A lone leucine stands out in the target site, a greasy side chain on a helical surface crowded with glutamates and aspartates. The target is the disulfide bond formation protein DsbA from Streptomyces, possibly a single domain of it, and the binder is a nanobody. Nothing here is measured in a lab: the structures are computer predictions, and each outcome is judged from the predicted interface.

Target sequence: MNDSSTARPAPVVLEVWCDLQCPDCRDALADLRALRARYGDRLEPRLRHFPLEKNKHAFAAAQAAEEAAEQGAAWPYVEAVLGRVEELNRGGEDFLVSVARELGLDAEEFDTALIDGRHILIVDADQAEGKAIGVTGTPTYVIGGERLDGGKSQEGLRGRIEEIADRLLAERA

Starting nanobody: EVQLVESGGGLVQAGESLRLSCAASGSISSLIYMGWYRQPPGKQREGVAAIISSDITRYAESVKGRFAISKANAKNTVYLQMNSLRPEDTAVYYCKVKDDTGYYWGQGTQVTVSS

Predicted structure:
Amino acid sequence: MNDSSTARPAPVVLEVWCDLQCPDCRDALADLRALRARYGDRLEPRLRHFPLEKNKHAFAAAQAAEEAAEQGAAWPYVEAVLGRVEELNRGGEDFLVSVARELGLDAEEFDTALIDGRHILIVDADQAEGKAIGVTGTPTYVIGGERLDGGKSQEGLRGRIEEIADRLLAERA
Amino acid sequence: EVQLVESGGGLVQAGESLRLSCAASGSISSLIYMGWYRQPPGKQREGVAAIISSDITRYAESVKGRFAISKANAKNTVYLQMNSLRPEDTAVYYCKVKDDTGYYWGQGTQVTVSS
């Protein structure tokens, strides 16, 4: 049976390597919203953890984002934390748990998750991959095997992502 | 909805090996993370091994050099090879996977290591 023409092509994956205590990653959210609006289900953004050593609470924030993913609210949690980086700086883990409570998530489970280390291995694995592929700052984008450094927002950066996405989608059509 | 089916658990003597498998079924579109967790009797669940889509692996210190995680992406299956088993490895072992919609857990498989 020759039915391959009816299969929907796999989405283009856009990896976003982020430190959740990094203000530049907050600024990247606007670009992600625009890309999702343009491509819909044809573009799949994936958060990749790259907590920078200088950011005291970034590793805990990455673990908290994974707990939010466990509870079905990954992107709303990430957006809330990045939108309030100054509160993370002051409040640390207490702030991370308070955001979970504000979003209606199980805050008691969040508190336990930050203590029992259940997410350490996935965050550590992400960080190791980021280093291996040359990530040195955040945000960093990976699409179609190409790494794009976006430590400061640039208008042309979204255009470059769109150019690559359009090429990959055309090649899959 | 994603379902996970673990297999390969059982009763073995110290020093023997077991291989656990976890096959994902249902509407899993891609695997970002695959891992094994265990809950020893009377203790909290703890991470054992993890593998991500790029094949980077991480292990709990207590199992390094004895356990090996691997995957077969075409089958959405993750494996845990457990060598040189010890009585302290006795636990219910759980498979955990992540895709773009969230995390999914298996029901667990019992591993019992007698001295």
């Amino acid at each position: 049976m020759n039915d391959s023409s009816t299969a929907r092509p796999a989405p283009v994956v856009l990896e976003v390597w982020c430190d959740l205590q990094c203000p530049d990653c907050r600024d990247a959210l606007a670009d992600l919203r625009a890309l999702r609006a343009r491509y819909g289900d044809r573009l799949e953004p994936r958060l990749r953890h790259f907590p920078l050593e200088k950011n005291k609470h970034a590793f805990a924030a990455a673990q908290a984002a994974e707990e939010a993913a466990e509870q079905g609210a990954a992107w709303p949690y990430v957006e809330a934390v990045l939108g309030r980086v100054e509160e993370l700086n002051r409040g640390g883990e207490d702030f991370l748990v308070s955001v979970a409570r504000e979003l209606g998530l199980d805050a008691e489970e969040f508190d336990t998750a930050l203590i029992d280390g259940r997410h350490i291995l996935i965050v550590d694995a992400d960080q190791a991959e980021g280093k291996a592929i040359g990530v040195t700052g955040t945000p960093t984008y990976v699409i179609g095997g190409e790494r794009l450094d976006g430590g400061k927002s640039q208008e042309g950066l979204r255009g470059r992502i769109e150019e690559i996405a359009d090429r990959l989608l055309a090649e899959r059509a | 909805e994603v379902q996970l089916v673990e297999s390969g658990g059982g009763l073995v003597q110290a020093g023997e090996s077991l291989r656990l498998s976890c096959a994902a079924s249902g509407s899993i579109s891609s695997l970002i993370y695959m891992g094994w967790y265990r809950q020893p009797p009377g203790k909290q669940r703890e991470g054992v091994a993890a593998i991500i889509s790029s094949d980077i692996t991480r292990y709990a210190e207590s199992v390094k050099g004895r356990f090996a995680i691997s995957k077969a992406n075409a089958k959405n299956t993750v494996y845990l090879q457990m060598n040189s088993l010890r009585p302290e490895d006795t636990a219910v072992y759980y498979c955990k996977v992540k895709d773009d919609t969230g995390y999914y857990w298996g029901q667990g498989t019992q591993v019992t290591v007698s001295s």

Residues are numbered sequentially along each chain, not by an antibody scheme. The site takes in a helix bearing the target's E66, A69 and E70, a helical stretch from H119 to E129 that includes the leucine, L121, and strands carrying E44, R46 and R48. Each variant is made from the best design so far, initially the starting nanobody, and compared with it.

Q: Were the binder to carry Y103H in CDR3, how would it fare against the target?

A: Likely worse. The binder's Y103 hydrogen-bonds to the target's E66 and rests against A69 and E70. With histidine, the model finds no reliable binding arrangement. The shorter ring may be unable to reach E66 while covering the same patch of helix.

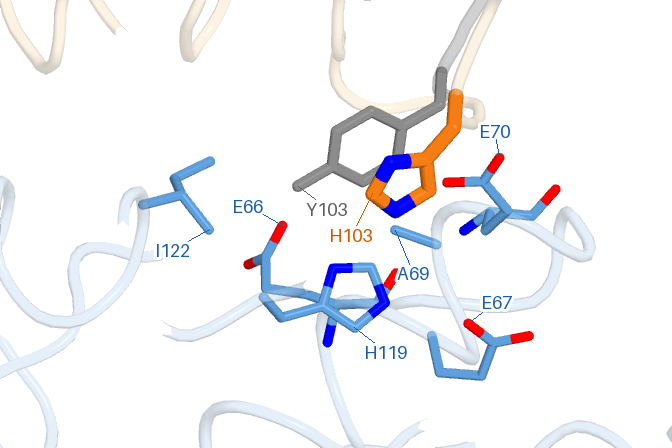
The binder's Y103H near the target's E66, A69 and E70, with the old side chain gray, the new one orange and target residues blue. These views use one predicted model apiece and draw its polar contacts as dashes; the text goes by what most predictions agree on, which may be fewer bonds.

Q: Is I56E, in CDR2, likely to be harmful to binding?

A: Yes, likely harmful. The binder's I56 lies across the target's A125, A128 and E129, and the glutamate variant has no dependable pose. Two alanines offer a charge nothing to pair with, and E129 would probably repel it.

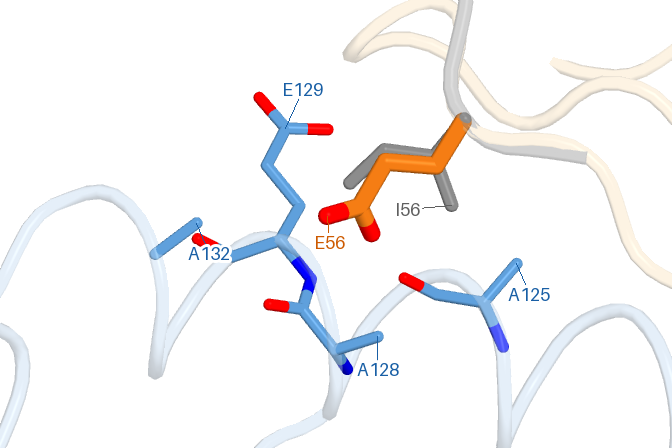
The binder's I56E beside the target's A125, A128 and E129.

Q: Do A50D in CDR2 and D100N in CDR3 together give better predicted affinity?

A: No, predicted affinity is poorer. The binder's A50 touches the target's L121, while its D100 sits against the like-charged E44. The variant cannot be placed with confidence. Pressing an aspartate against leucine is a plausible cost, perhaps outweighing any relief near E44, but neither swap is tested alone.

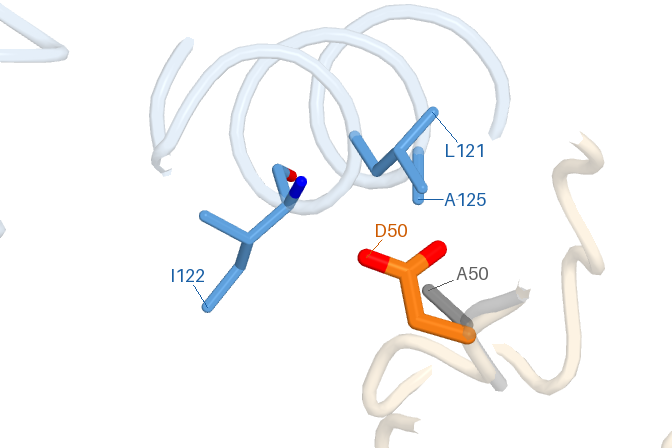
The binder's A50D near the target's L121, I122 and A125.

Q: Can you tell me whether K98R, in CDR3, damages the interface?

A: Yes, binding likely suffers. The binder's K98 forms a salt bridge with the target's E66. Arginine keeps the positive charge, yet the pose becomes uncertain, which suggests that its broad, flat tip fits less well than lysine's compact one.

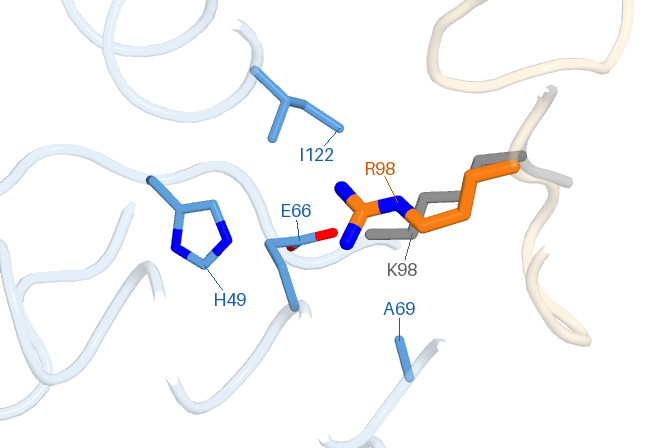
The binder's K98R near the target's E66, A69 and I122.

Q: How would the binder fare with R58S in CDR2?

A: Likely far better. The binder's R58 makes a salt bridge with the target's D124 and leans on A125. Serine gives up the bridge and settles against L121. A long, flexible arginine may cost more to accommodate than its charge pairing repays, while serine can sit close to the helix. R58S is carried forward.

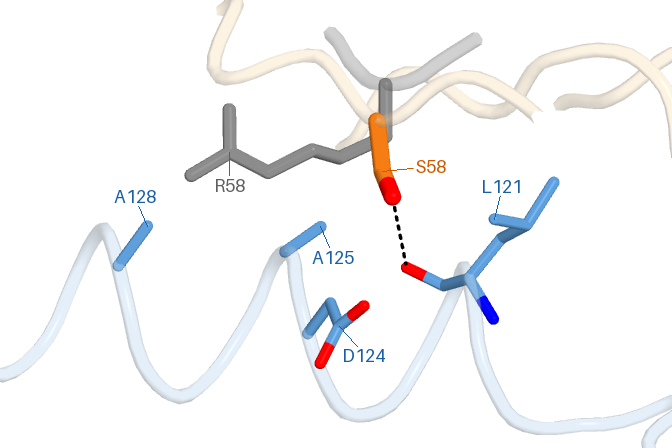
The binder's R58S beside the target's L121, D124 and A125.

Q: Is K98E likely to hurt binding?

A: Yes, and the predicted loss is large. The swap replaces the binder's salt-bridge partner for the target's E66 with another acid, and no convincing pose remains. Repulsion is the natural explanation. Taken with the arginine result, this suggests that position 98 needs both the charge and the shape of lysine.

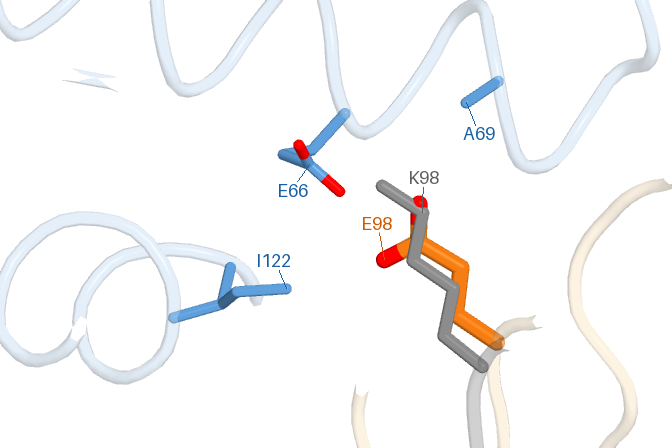
The binder's K98E near the target's E66, A69 and I122.

Q: Does G102S, in CDR3, raise predicted affinity?

A: No, it is predicted to be far poorer. The binder's G102 only grazes the target's A69, yet serine leaves the docking unsettled. So light a contact explains little. There may be no room for a side chain, or the loop may need a backbone shape that glycine adopts most easily.

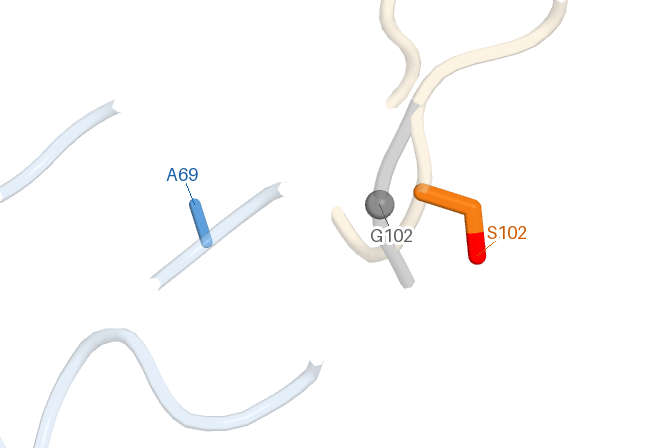
The binder's G102S next to the target's A69.

Q: Does I32D, in CDR1, damage the interface?

A: Yes, binding likely suffers badly. The binder's I32 rests on the target's R46. Aspartate might seem a natural partner for arginine, but the variant yields no trustworthy complex. The contact probably depends on nonpolar bulk lying along the arginine, which a short acid cannot supply.

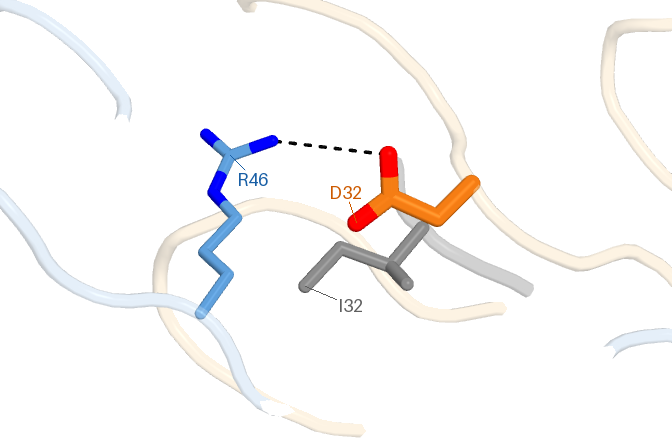
The binder's I32D beside the target's R46.

Q: Were the binder to carry D100S, how would it compare with the best design so far?

A: Likely better. The binder's D100 holds a negative charge close to the target's E44, whereas serine sits against that glutamate without one. Removing the repulsion is the probable gain, and it makes A50D the likelier culprit in the earlier pairing with D100N. D100S is kept alongside R58S.

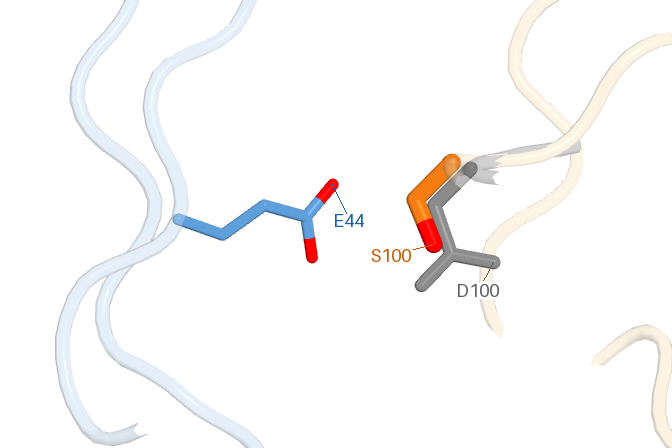
The binder's D100S beside the target's E44.

Q: Are S27D in CDR1 and I52V in CDR2 likely to be harmful together?

A: Yes, likely very harmful. The binder's position 27 has no lasting target contact with either side chain. Its I52 touches the target's A125 and E129, and the shorter valine keeps only E129. Losing the cover over A125 could matter, although an indirect effect of the added acid cannot be excluded.

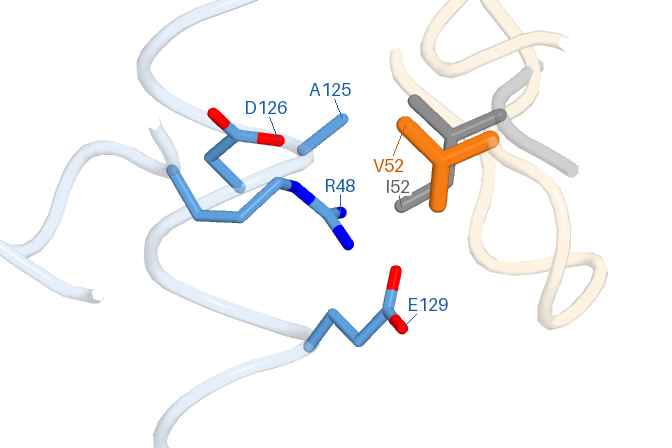
The binder's I52V near the target's A125, D126 and E129.

Q: Do S58Y and Y103L give better predicted affinity than the best design so far?

A: No, far poorer predicted affinity. In the current model, the binder's S58 hydrogen-bonds to the backbone of the target's L121 and touches L121 and A125. Its Y103 bonds to E66 and lies against A69, E70 and I122. The variant has no reliable pose. Tyrosine may crowd position 58, and leucine cannot make the bond to E66, so either swap could be responsible.

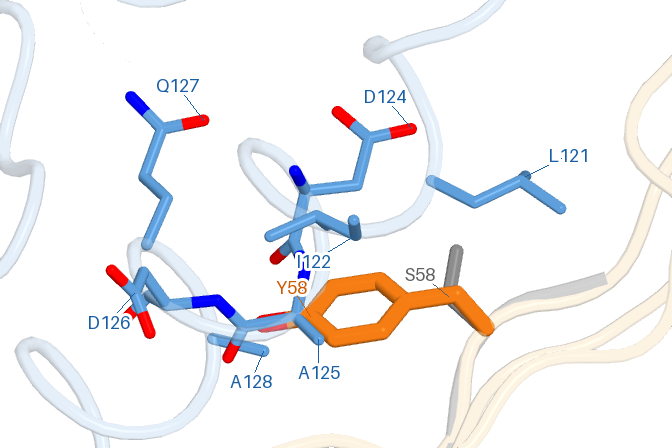
The binder's S58Y near the target's L121, D124 and A125.

Q: Can you tell me whether I32V in CDR1, with S54T in CDR2, damages the interface?

A: Yes, binding likely suffers greatly. The binder's V32 still meets the target's R46, and T54 keeps serine's hydrogen bond to E129 while also pressing against that residue. These contacts do not explain the loss, and the two swaps cannot be judged separately.

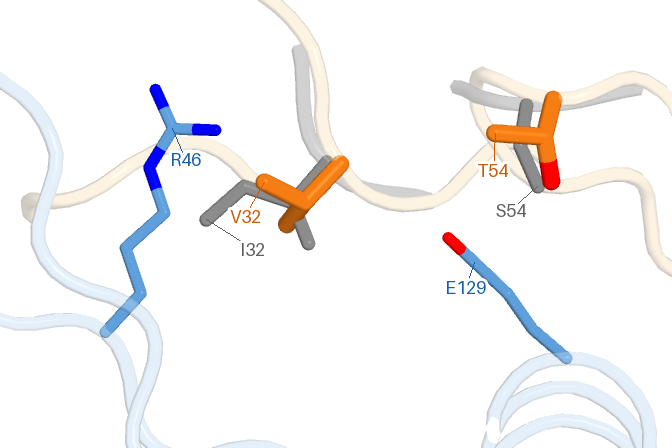
The binder's S54T and I32V with the target's E129 and R46.

Q: How would the binder fare with S27L in CDR1 and K96R in CDR3?

A: Likely worse. The binder's position 27 again makes no steady contact, and R96 retains the salt bridge that lysine makes with the target's E70. Elsewhere, the binder's S100 loses touch with E44. The bulkier arginine may shift CDR3, but the contacts do not settle which swap is at fault.

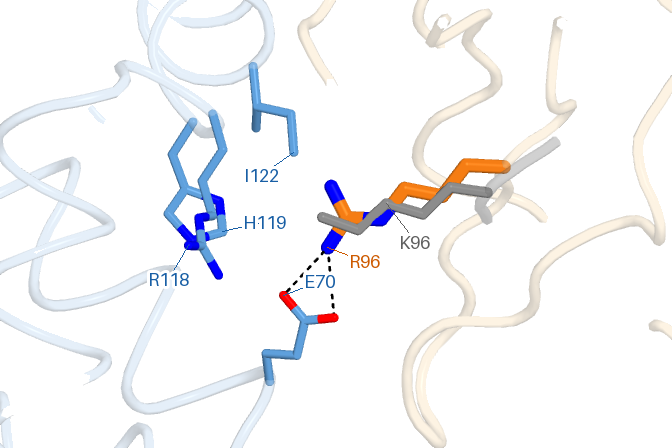
The binder's K96R near the target's E70, R118 and H119.

Q: Is I32L likely to be harmful to binding?

A: No, likely neutral. The binder's leucine rests on the target's R46 as isoleucine does, consistent with a need for nonpolar bulk of about this size. The contact between the binder's S100 and the target's E44 disappears here too, so that touch alone seems to matter little. With no predicted gain, I32 stays.

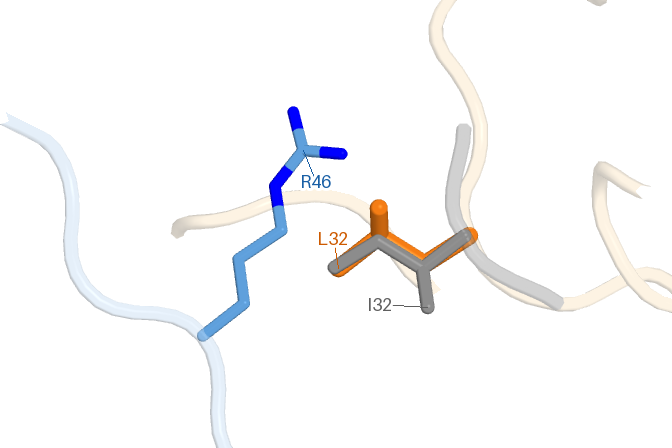
The binder's I32L beside the target's R46.

Q: Does Y103F improve predicted affinity?

A: No, it is predicted to fall sharply. Phenylalanine keeps the binder's aromatic ring but lacks the hydroxyl that bonds to the target's E66, and the model no longer settles on a pose. Since only the hydroxyl is removed, that bond appears central. Histidine's earlier result suggests that the donor must also have the right reach.

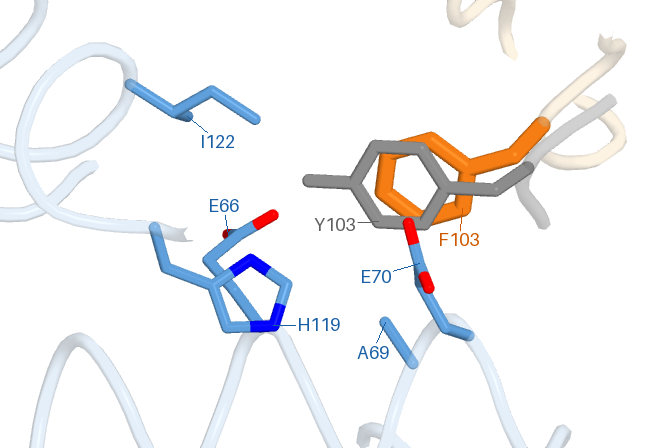
The binder's Y103F near the target's E66, A69 and E70.

Q: Do S58G and Y103R together damage the interface?

A: Yes, binding likely suffers severely, and the binder's placement becomes uncertain. Glycine removes the serine side chain that nestles against the target's L121. Arginine could in principle pair with E66, but lacks tyrosine's ring to lay over A69 and E70. The other results at position 103 make it a suspect, without clearing S58G.

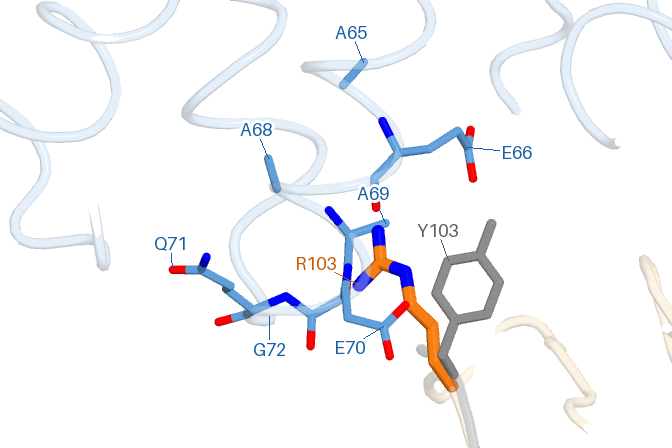
The binder's Y103R near the target's E66, A69 and E70.

Q: Were the binder to carry Y33F in CDR1 and D55G in CDR2, how would it fare?

A: Likely better. The binder's Y33 touches the target's I122 and D126 and hydrogen-bonds to D126, while phenylalanine keeps only the I122 contact. Position 55 has no steady contact before or after. A plain ring may suit I122, or glycine may ease the CDR2 turn while removing a negative charge near an acidic surface. Neither swap can be credited alone, and both are carried forward.

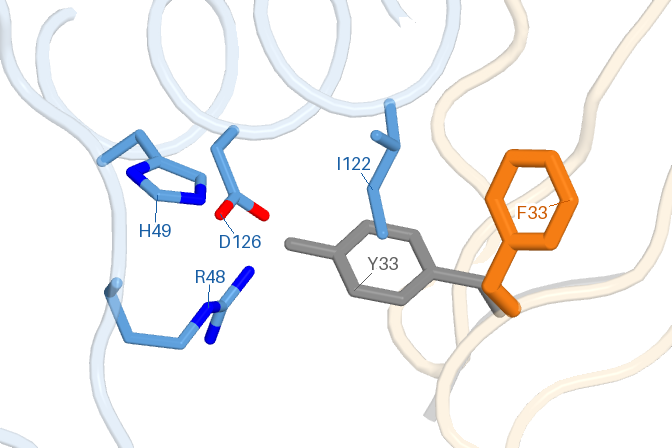
The binder's Y33F near the target's I122, D126 and R48.

Q: Is S54Y likely to harm binding?

A: Yes, likely by a wide margin. The binder's S54 hydrogen-bonds to the target's E129, and with tyrosine no credible pose emerges. Tyrosine also has a hydroxyl, but holds it much farther out on a large ring that probably does not fit here.

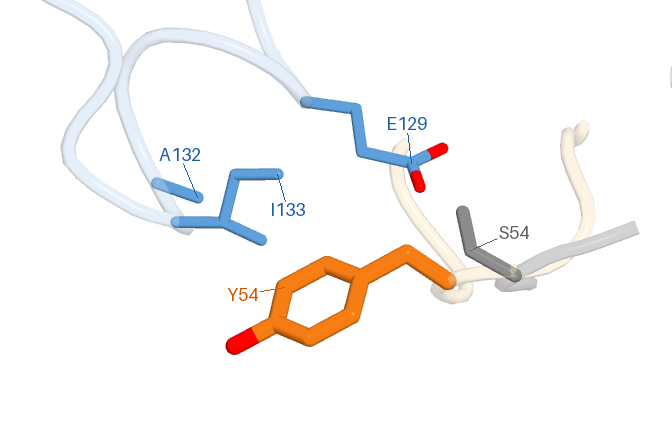
The binder's S54Y near the target's E129, A132 and I133.

The best design overall carries Y33F, D55G, R58S and D100S. It is predicted to bind far better than the starting nanobody, and its interface is modelled with confidence.

Final nanobody: EVQLVESGGGLVQAGESLRLSCAASGSISSLIFMGWYRQPPGKQREGVAAIISSGITSYAESVKGRFAISKANAKNTVYLQMNSLRPEDTAVYYCKVKDSTGYYWGQGTQVTVSS

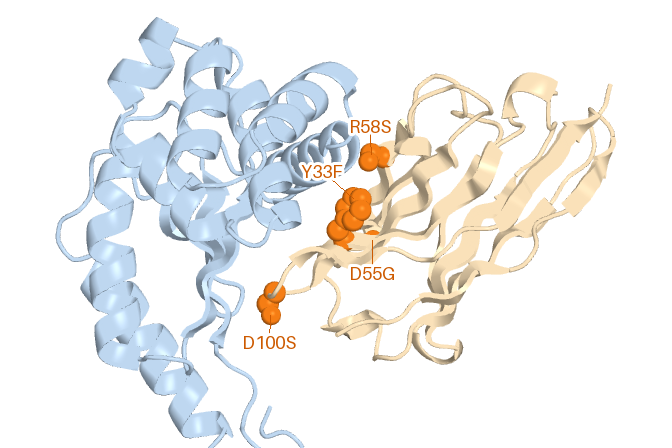
The whole final complex, with the target pale blue, the binder pale orange and the side chains that differ from the start shown as orange spheres.

At the target's E66 and E70, the predictions favor precisely shaped partners: the binder's K98 and K96 for salt bridges, and Y103 for both its ring and its hydroxyl, with glycine beside it at 102. The framework contributes too, with W105 bonding to the target's E70 and Y37 to the backbone of R118, though neither is varied.

Along the target's helix from L121 to E129, the modelled interface relies on the binder's nonpolar F33, A50, I52 and I56, together with small hydrogen-bonding serines at 54 and 58. Against the target's R46, the predictions favor isoleucine or leucine at binder position 32, and beside E44 they favor an uncharged serine at 100.

The predictions argue against acids that face the target's glutamates or replace nonpolar contacts, against large side chains at 54 and 58, and against assuming that a similar residue can stand in for K98 or Y103. A salt bridge is not always worth keeping either: the largest predicted gain comes from trading the one to the target's D124 for a close fit against L121.